Interviewer: What surface of the target does this antibody Fv cover?

Designer: A mostly helical face and adjoining loops of a Paenibacillus site-specific integrase, possibly a single domain of it. Every structure and change in binding here is computed, not measured.

Interviewer: The target sequence is MNYIQGFEAYLRSKDRSENTVSCYIRDVLQFIAWYRGKTEYGLDKWIELDGVEYKKVLQSTNQAILTINRKIASINVFSQWMHQQGYIKEEIHIEAVRNKVVRQYRVVRSRSFCR

The starting binder, numbered sequentially along each chain, is VH: EVQLQQSGPELVKPGASVKMSCKASGYTFTSDWMHWVKQKPGQGLEWIGYIGPRRGKTKYNEKFKGKATLTSDKSSSTAYMELSSLTSEDSAVYYCARDDTFEYWGQGTLVTVSA VL: DIVMTQSPATLSVTPGDRVSLSCRASQSILLLLHWYRQKSHESPRLLIKYADELDSGIPSRFSGSGSGSDFTLSINSVEPEDVGVYYCQNSNFDSDTFGSGTKLEIK

It is our first reference and has no reliable modelled pose. Is heavy-chain Lys57Thr, in CDR-H2, likely to be harmful to binding?

Designer: No, likely beneficial, and it becomes the reference. Thr57 hydrogen-bonds to the target's Glu40. A short hydroxyl side chain may fit beside that carboxylate better than a long, flexible lysine.

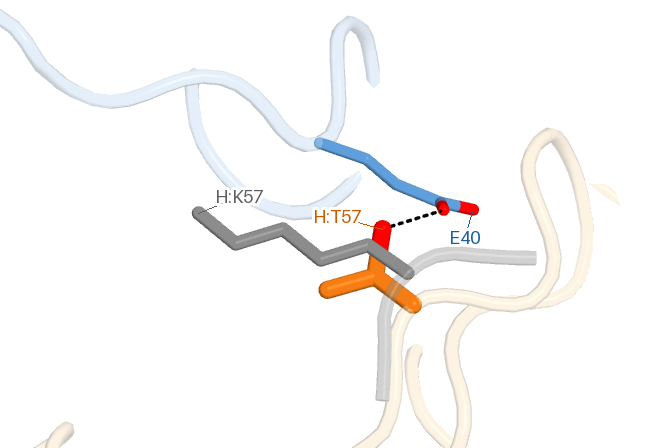
Heavy-chain Lys57Thr by the target's Glu40, with the old side chain gray, the new one orange and the target blue. The close-ups each come from a single predicted structure, whose polar contacts are dashed; the text counts only contacts that most of the models share.

Interviewer: Heavy-chain Tyr50 grazes the target's Arg36. With Tyr50Phe, would the binder hold on more firmly?

Designer: No, far less firmly, the prediction says, and no dependable pose remains. Only the hydroxyl is removed, so it probably matters more than that faint contact suggests.

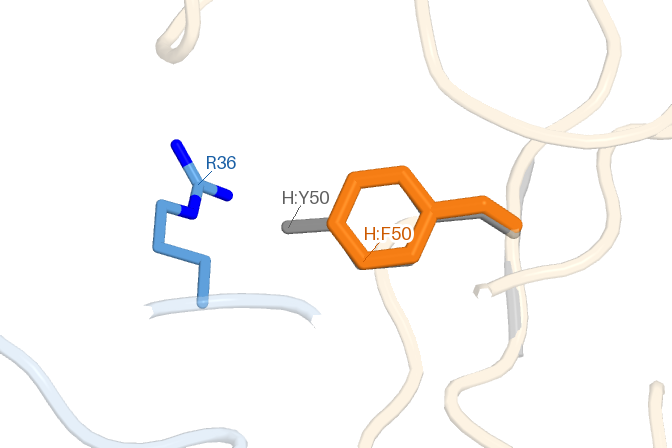
Heavy-chain Tyr50Phe near the target's Arg36.

Interviewer: Does heavy-chain Thr57Ala, at the residue bonded to the target's Glu40, cost us anything?

Designer: Yes, some predicted binding is lost, so Thr57 stays. Alanine hardly reaches Glu40, which supports a role for threonine's hydrogen bond.

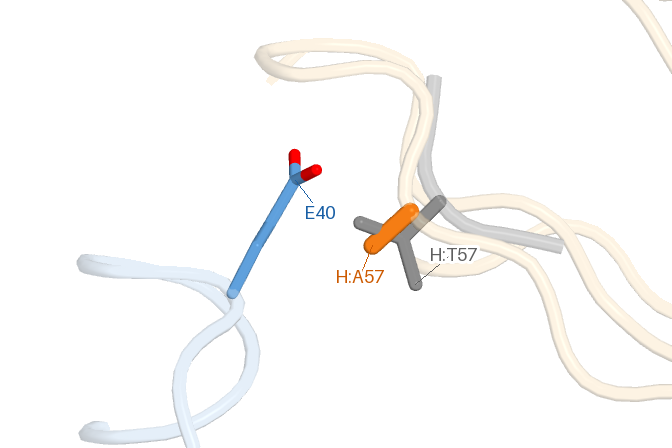
Heavy-chain Thr57Ala beside the target's Glu40.

Interviewer: In CDR-H1, heavy-chain Ser31 brushes the target's Gly37. Does Ser31Asn impair binding?

Designer: No, it improves predicted binding and is kept. Asn31 rests against the target's Lys38, and their backbones hydrogen-bond. The larger polar residue may seat this loop better, though contacts also shift elsewhere.

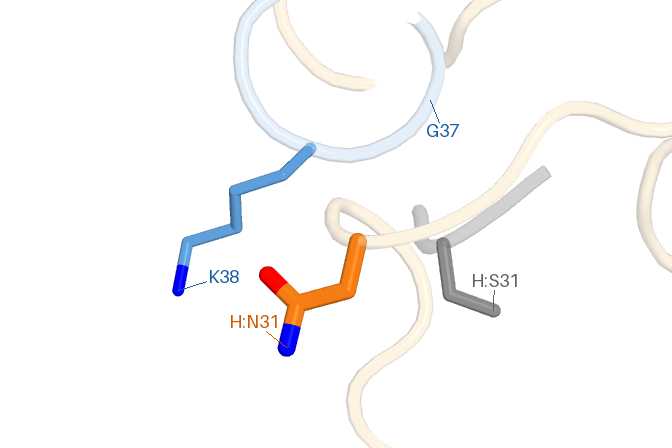
Heavy-chain Ser31Asn with the target's Gly37 and Lys38.

Interviewer: Heavy-chain Gly52 skims the target's Glu40, while Arg55 makes a backbone hydrogen bond to it and lies against Glu40 and Tyr41. Summarise the consequence of Gly52Ser+Arg55Lys.

Designer: Sharply reduced binding in the prediction, with no trustworthy pose. Serine may crowd the loop, or lysine may lack arginine's broad contact surface; this trial cannot separate them.

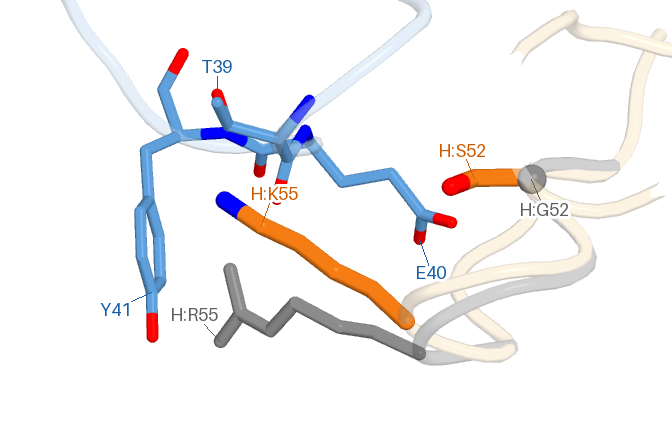
Heavy-chain Gly52Ser+Arg55Lys laid onto the earlier pose, with the target's Thr39, Glu40 and Tyr41.

Interviewer: Light-chain Phe93, in CDR-L3, contacts the target's Leu29, Ile32 and Arg36. Is heavy-chain Gly52Leu+light-chain Phe93Trp likely to be harmful?

Designer: Yes, likely very harmful, and again the pose is uncertain. Both add bulk. Position 52 may need glycine's small size, but neither replacement there is tested alone.

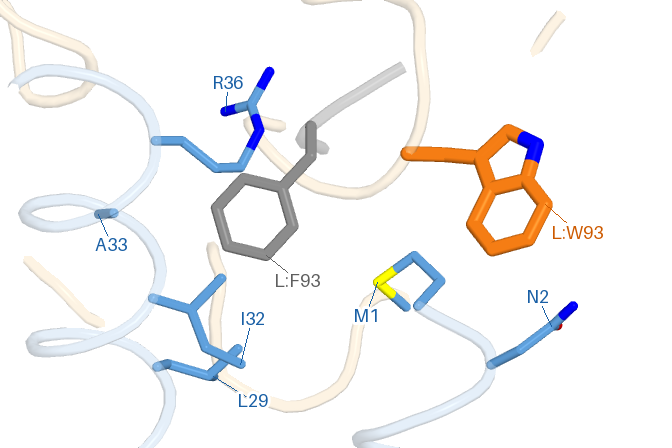
Light-chain Phe93Trp laid onto the earlier pose, with target residues including Leu29, Ile32 and Arg36.

Interviewer: Heavy-chain Asp32 just reaches the target's Gly37, and light-chain Asp52 forms a salt bridge with its Arg26. Would heavy-chain Asp32His+light-chain Asp52Val hold more firmly?

Designer: Yes, more firmly as modelled, and both carry forward. His32 remains peripheral. Val52 and light-chain Tyr50 now press against Arg26, and light-chain Leu31 meets the target's Ser22 and Ile25. Better packing may outweigh the lost salt bridge, though neither mutation can be credited alone.

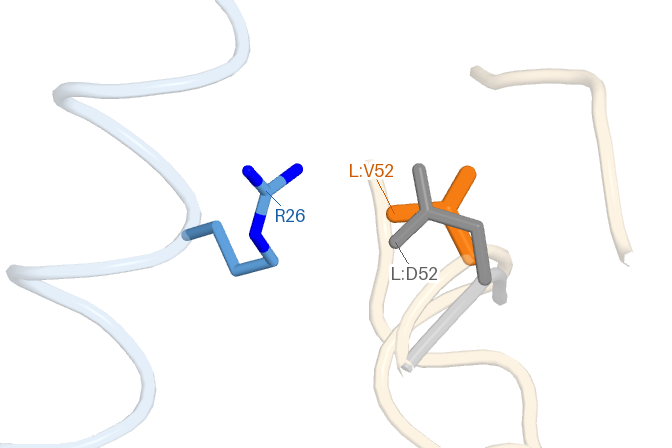
Light-chain Asp52Val beside the target's Arg26.

Interviewer: Heavy-chain Asn31 leans on the target's Lys38, and Trp33 covers its Arg36, Gly37 and Glu40. Does Asn31His+Trp33Asp cost us anything?

Designer: Yes, much predicted binding is lost, along with any convincing pose. Aspartate removes a nonpolar surface and may repel Glu40, but histidine could share the blame.

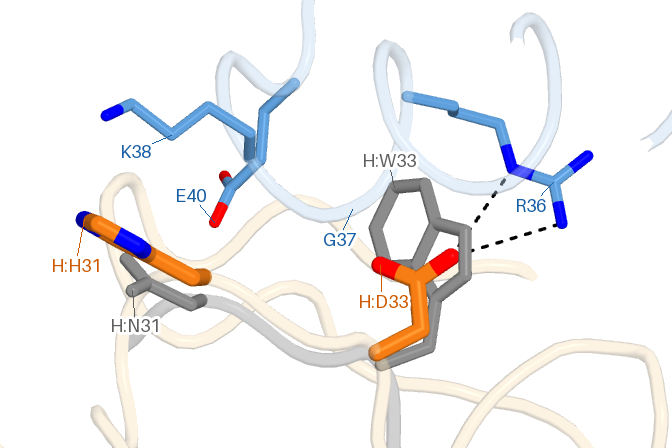
Heavy-chain Asn31His+Trp33Asp with the target's Arg36, Gly37, Lys38 and Glu40.

Interviewer: Light-chain Leu30, in CDR-L1, sits against the target's Ile4. Does heavy-chain Trp33Ile+light-chain Leu30Tyr impair binding?

Designer: No, predicted binding improves, and the pair joins the reference. Ile33 keeps contact with the target's Arg36 and Gly37, while Tyr30 spans its Ile4, Gln5 and Glu8. Wider coverage of that helix plausibly helps, though the two effects are entangled.

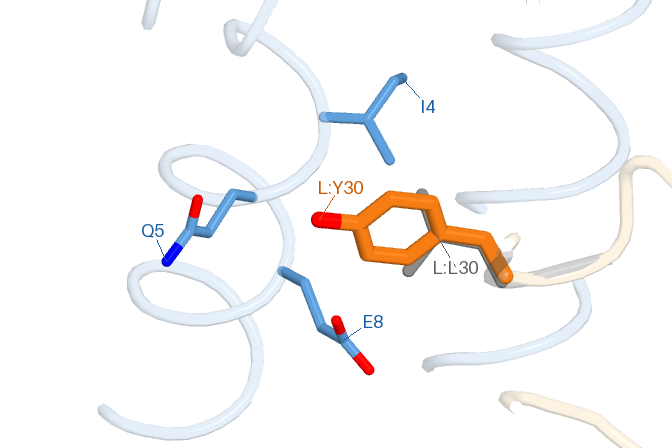
Light-chain Leu30Tyr with the target's Ile4, Gln5 and Glu8.

Interviewer: Heavy-chain Pro53 lightly touches the target's Glu40. Summarise the consequence of Pro53Thr.

Designer: Essentially unaltered predicted binding, so proline stays. Thr53 makes a backbone hydrogen bond to Glu40, but neighbouring residues already bond there, so another may add little.

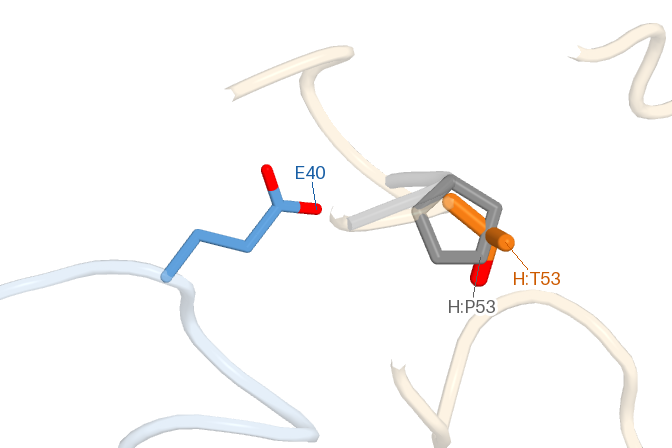
Heavy-chain Pro53Thr near the target's Glu40.

Interviewer: In CDR-L2, light-chain Tyr50 lies across the target's Arg26, Leu29 and Gln30. Is Tyr50Thr likely to be harmful?

Designer: Yes, likely very harmful. Threonine reaches only Arg26. Light-chain Glu53 also loses its hydrogen bond to the target's Gln30, and heavy-chain Gly56 its bond to Glu40. The ring seems to steady the wider interface.

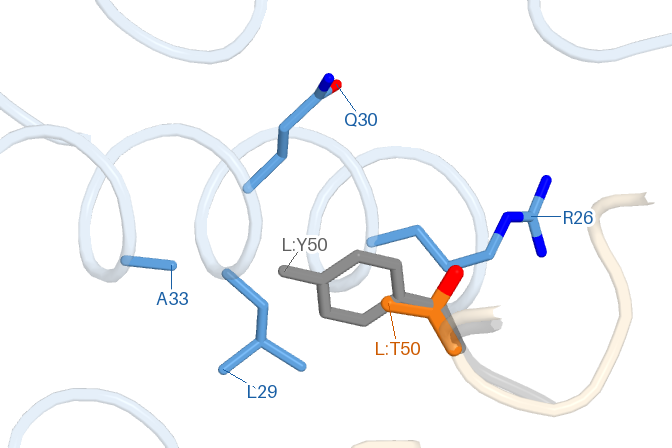
Light-chain Tyr50Thr with the target's Arg26, Leu29, Gln30 and Ala33.

Interviewer: Light-chain Leu32 nestles against the target's Leu29. Would Leu32Ala hold more firmly?

Designer: Yes, more firmly by the prediction, so it is adopted. Alanine scarcely meets Leu29, and light-chain Phe93 loses the target's Leu29 and Ile32, while light-chain Leu31 gains its Ile25. Relief of crowding is possible, but the contacts don't explain the gain.

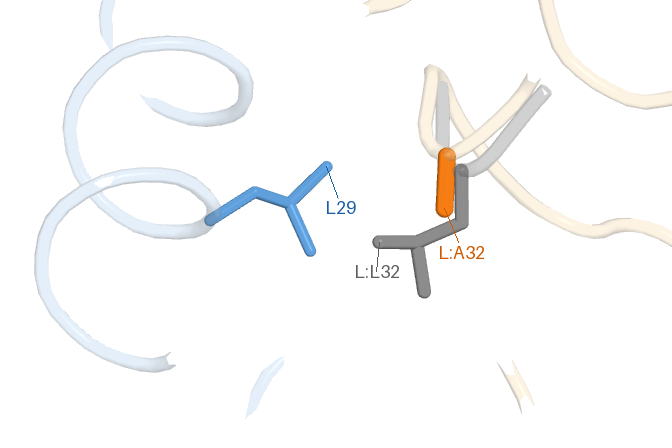
Light-chain Leu32Ala beside the target's Leu29.

Interviewer: Heavy-chain Asp100, in CDR-H3, salt-bridges the target's Arg36, and light-chain Leu31 touches its Ser22, Ile25 and Arg26. Does heavy-chain Asp100Phe+light-chain Leu31Gly cost us anything?

Designer: No real cost; predicted binding holds, and the reference stands. Gly31 gives up leucine's contacts, but Phe100 settles on the target's Ala33 and Arg36, and light-chain Ala32 and Phe93 regain its Leu29. Gains may offset losses.

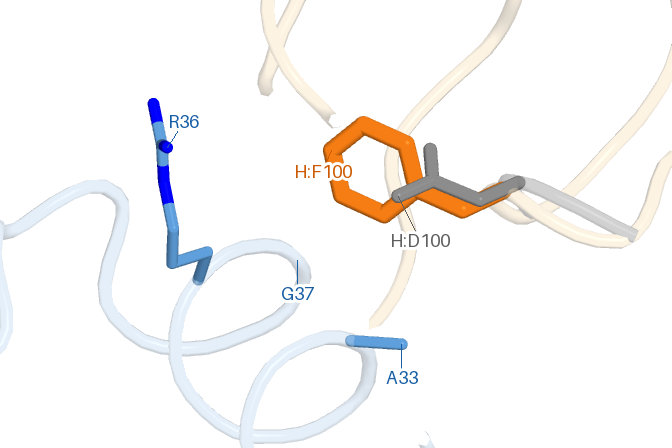
Heavy-chain Asp100Phe from the paired variant, with the target's Ala33, Arg36 and Gly37.

Interviewer: Does heavy-chain Asp100Phe alone, at that same salt bridge, impair binding?

Designer: No, predicted binding is left intact, without a gain, so Asp100 stays. The same new packing appears, apparently compensating for the salt bridge and for heavy-chain Tyr50's lost hydrogen bond to the target's Arg36. This also suggests light-chain Leu31Gly changes little.

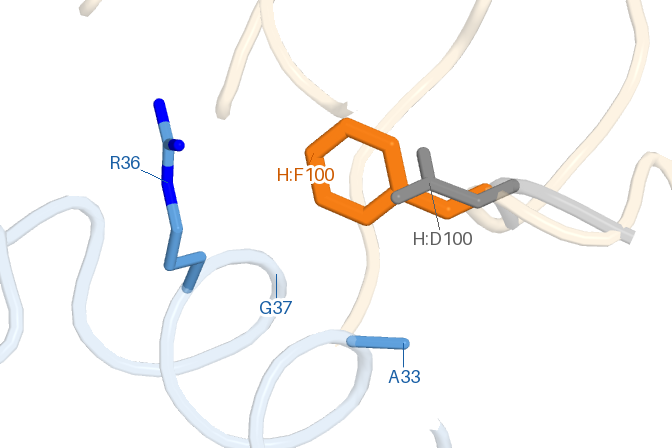
Heavy-chain Asp100Phe alone, with the target's Ala33, Arg36 and Gly37.

Interviewer: Light-chain Glu53 salt-bridges the target's Arg26 and hydrogen-bonds to its Gln30. Summarise the consequence of Glu53Asp.

Designer: About the same predicted binding, and glutamate is retained. The shorter acid keeps the salt bridge but misses Gln30, so that hydrogen bond looks dispensable.

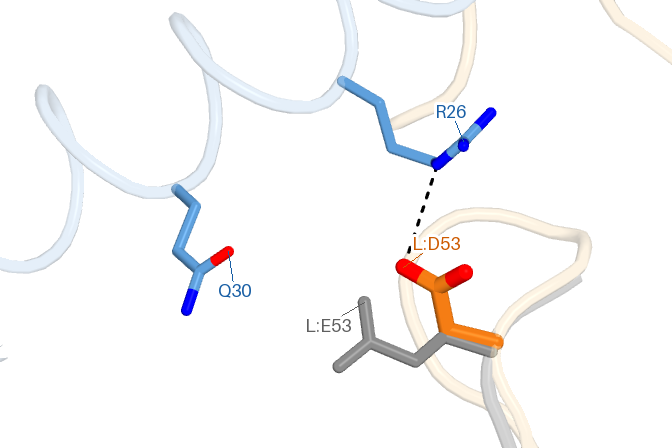
Light-chain Glu53Asp with the target's Arg26 and Gln30.

Interviewer: Heavy-chain His32 grazes the target's Gly37, and light-chain Tyr30 covers its Ile4, Gln5 and Glu8. Is heavy-chain His32Tyr+light-chain Tyr30Phe likely to be harmful?

Designer: Yes, likely harmful, so neither is kept. Both touch the same residues as before, although heavy-chain Tyr50 loses its packing against the target's Arg36. The contacts leave the cause unclear.

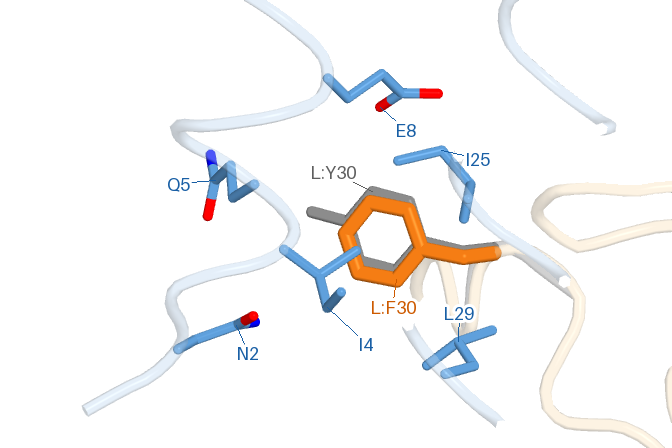
Light-chain Tyr30Phe with target residues including Ile4, Gln5 and Glu8.

Interviewer: Light-chain Leu31 lies along the target's Ser22, Ile25 and Arg26, while Phe93 only brushes its Arg36. Would Leu31Gly+Phe93Leu hold more firmly?

Designer: No, about as firmly as before in the prediction, leaving the reference unchanged. Gly31 makes little contact, but Leu93 meets Arg36 and light-chain Tyr30 reaches Ile25, perhaps making up the difference.

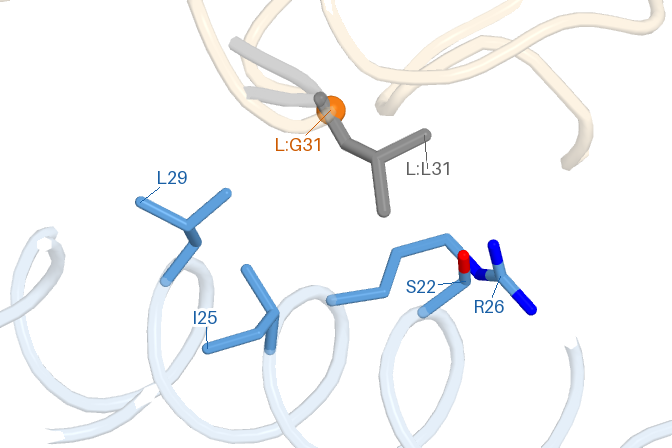
Light-chain Leu31Gly with the target's Ser22, Ile25, Arg26 and Leu29.

Interviewer: Heavy-chain Ile33 rests on the target's Gly37, and light-chain Tyr50 on its Arg26, Leu29 and Gln30. Does heavy-chain Ile33Asn+light-chain Tyr50Glu cost us anything?

Designer: Yes, predicted binding falls steeply. Asn33 makes only glancing contacts, and Glu50 keeps Arg26 and Gln30 but loses Leu29. As with threonine there, losing the ring may be the problem, though Asn33 could contribute.

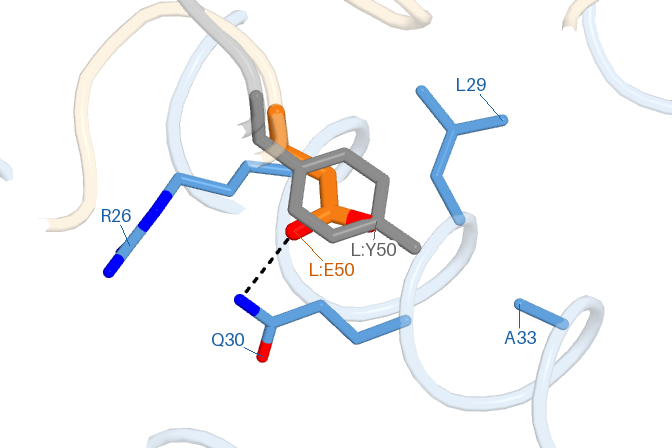
Light-chain Tyr50Glu with the target's Arg26, Leu29, Gln30 and Ala33.

Interviewer: Which design is best overall?

Designer: The reference reached with light-chain Leu32Ala. It carries heavy-chain Ser31Asn+Asp32His+Trp33Ile+Lys57Thr and light-chain Leu30Tyr+Leu32Ala+Asp52Val, and is predicted to bind far better than the start, with a confidently modelled interface.

Its sequence is VH: EVQLQQSGPELVKPGASVKMSCKASGYTFTNHIMHWVKQKPGQGLEWIGYIGPRRGTTKYNEKFKGKATLTSDKSSSTAYMELSSLTSEDSAVYYCARDDTFEYWGQGTLVTVSA VL: DIVMTQSPATLSVTPGDRVSLSCRASQSIYLALHWYRQKSHESPRLLIKYAVELDSGIPSRFSGSGSGSDFTLSINSVEPEDVGVYYCQNSNFDSDTFGSGTKLEIK

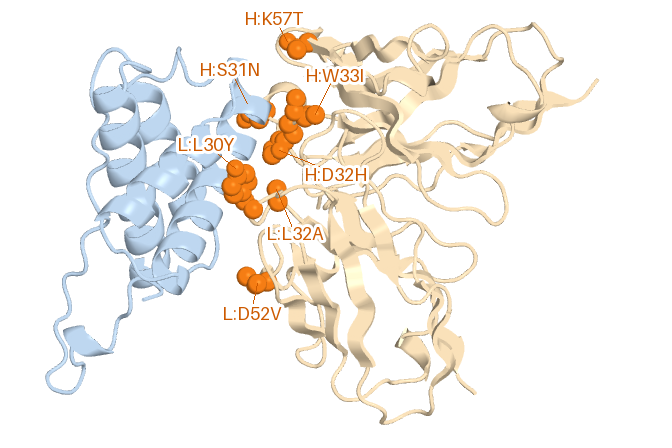
The final complex, with the target pale blue, the binder pale orange and side chains that differ from the start as orange spheres.

Interviewer: What does this target want from a binder?

Designer: At the target's Glu40, the predictions favor backbone hydrogen bonds from heavy-chain residues 54 to 57, plus a short hydroxyl side chain at 57. Nearby, they favor heavy-chain Tyr50 with its hydroxyl by Arg36, and Asn31 against Lys38. Along the helices, they favor light-chain Tyr50 across Arg26, Leu29 and Gln30, and a small residue at light-chain 32.

Paired mutations suggest, less firmly, nonpolar side chains at heavy-chain 33 and light-chain 52, histidine at heavy-chain 32, tyrosine at light-chain 30, and keeping heavy-chain Gly52 and Arg55. Heavy-chain 53 and 100 and light-chain 31 and 93 look more tolerant, and either acid serves at light-chain 53.

The clearest things to avoid are removing the hydroxyl at heavy-chain 50 or 57 and the ring at light-chain 50. Salt bridges look more negotiable, since packing can replace some of them with no predicted loss.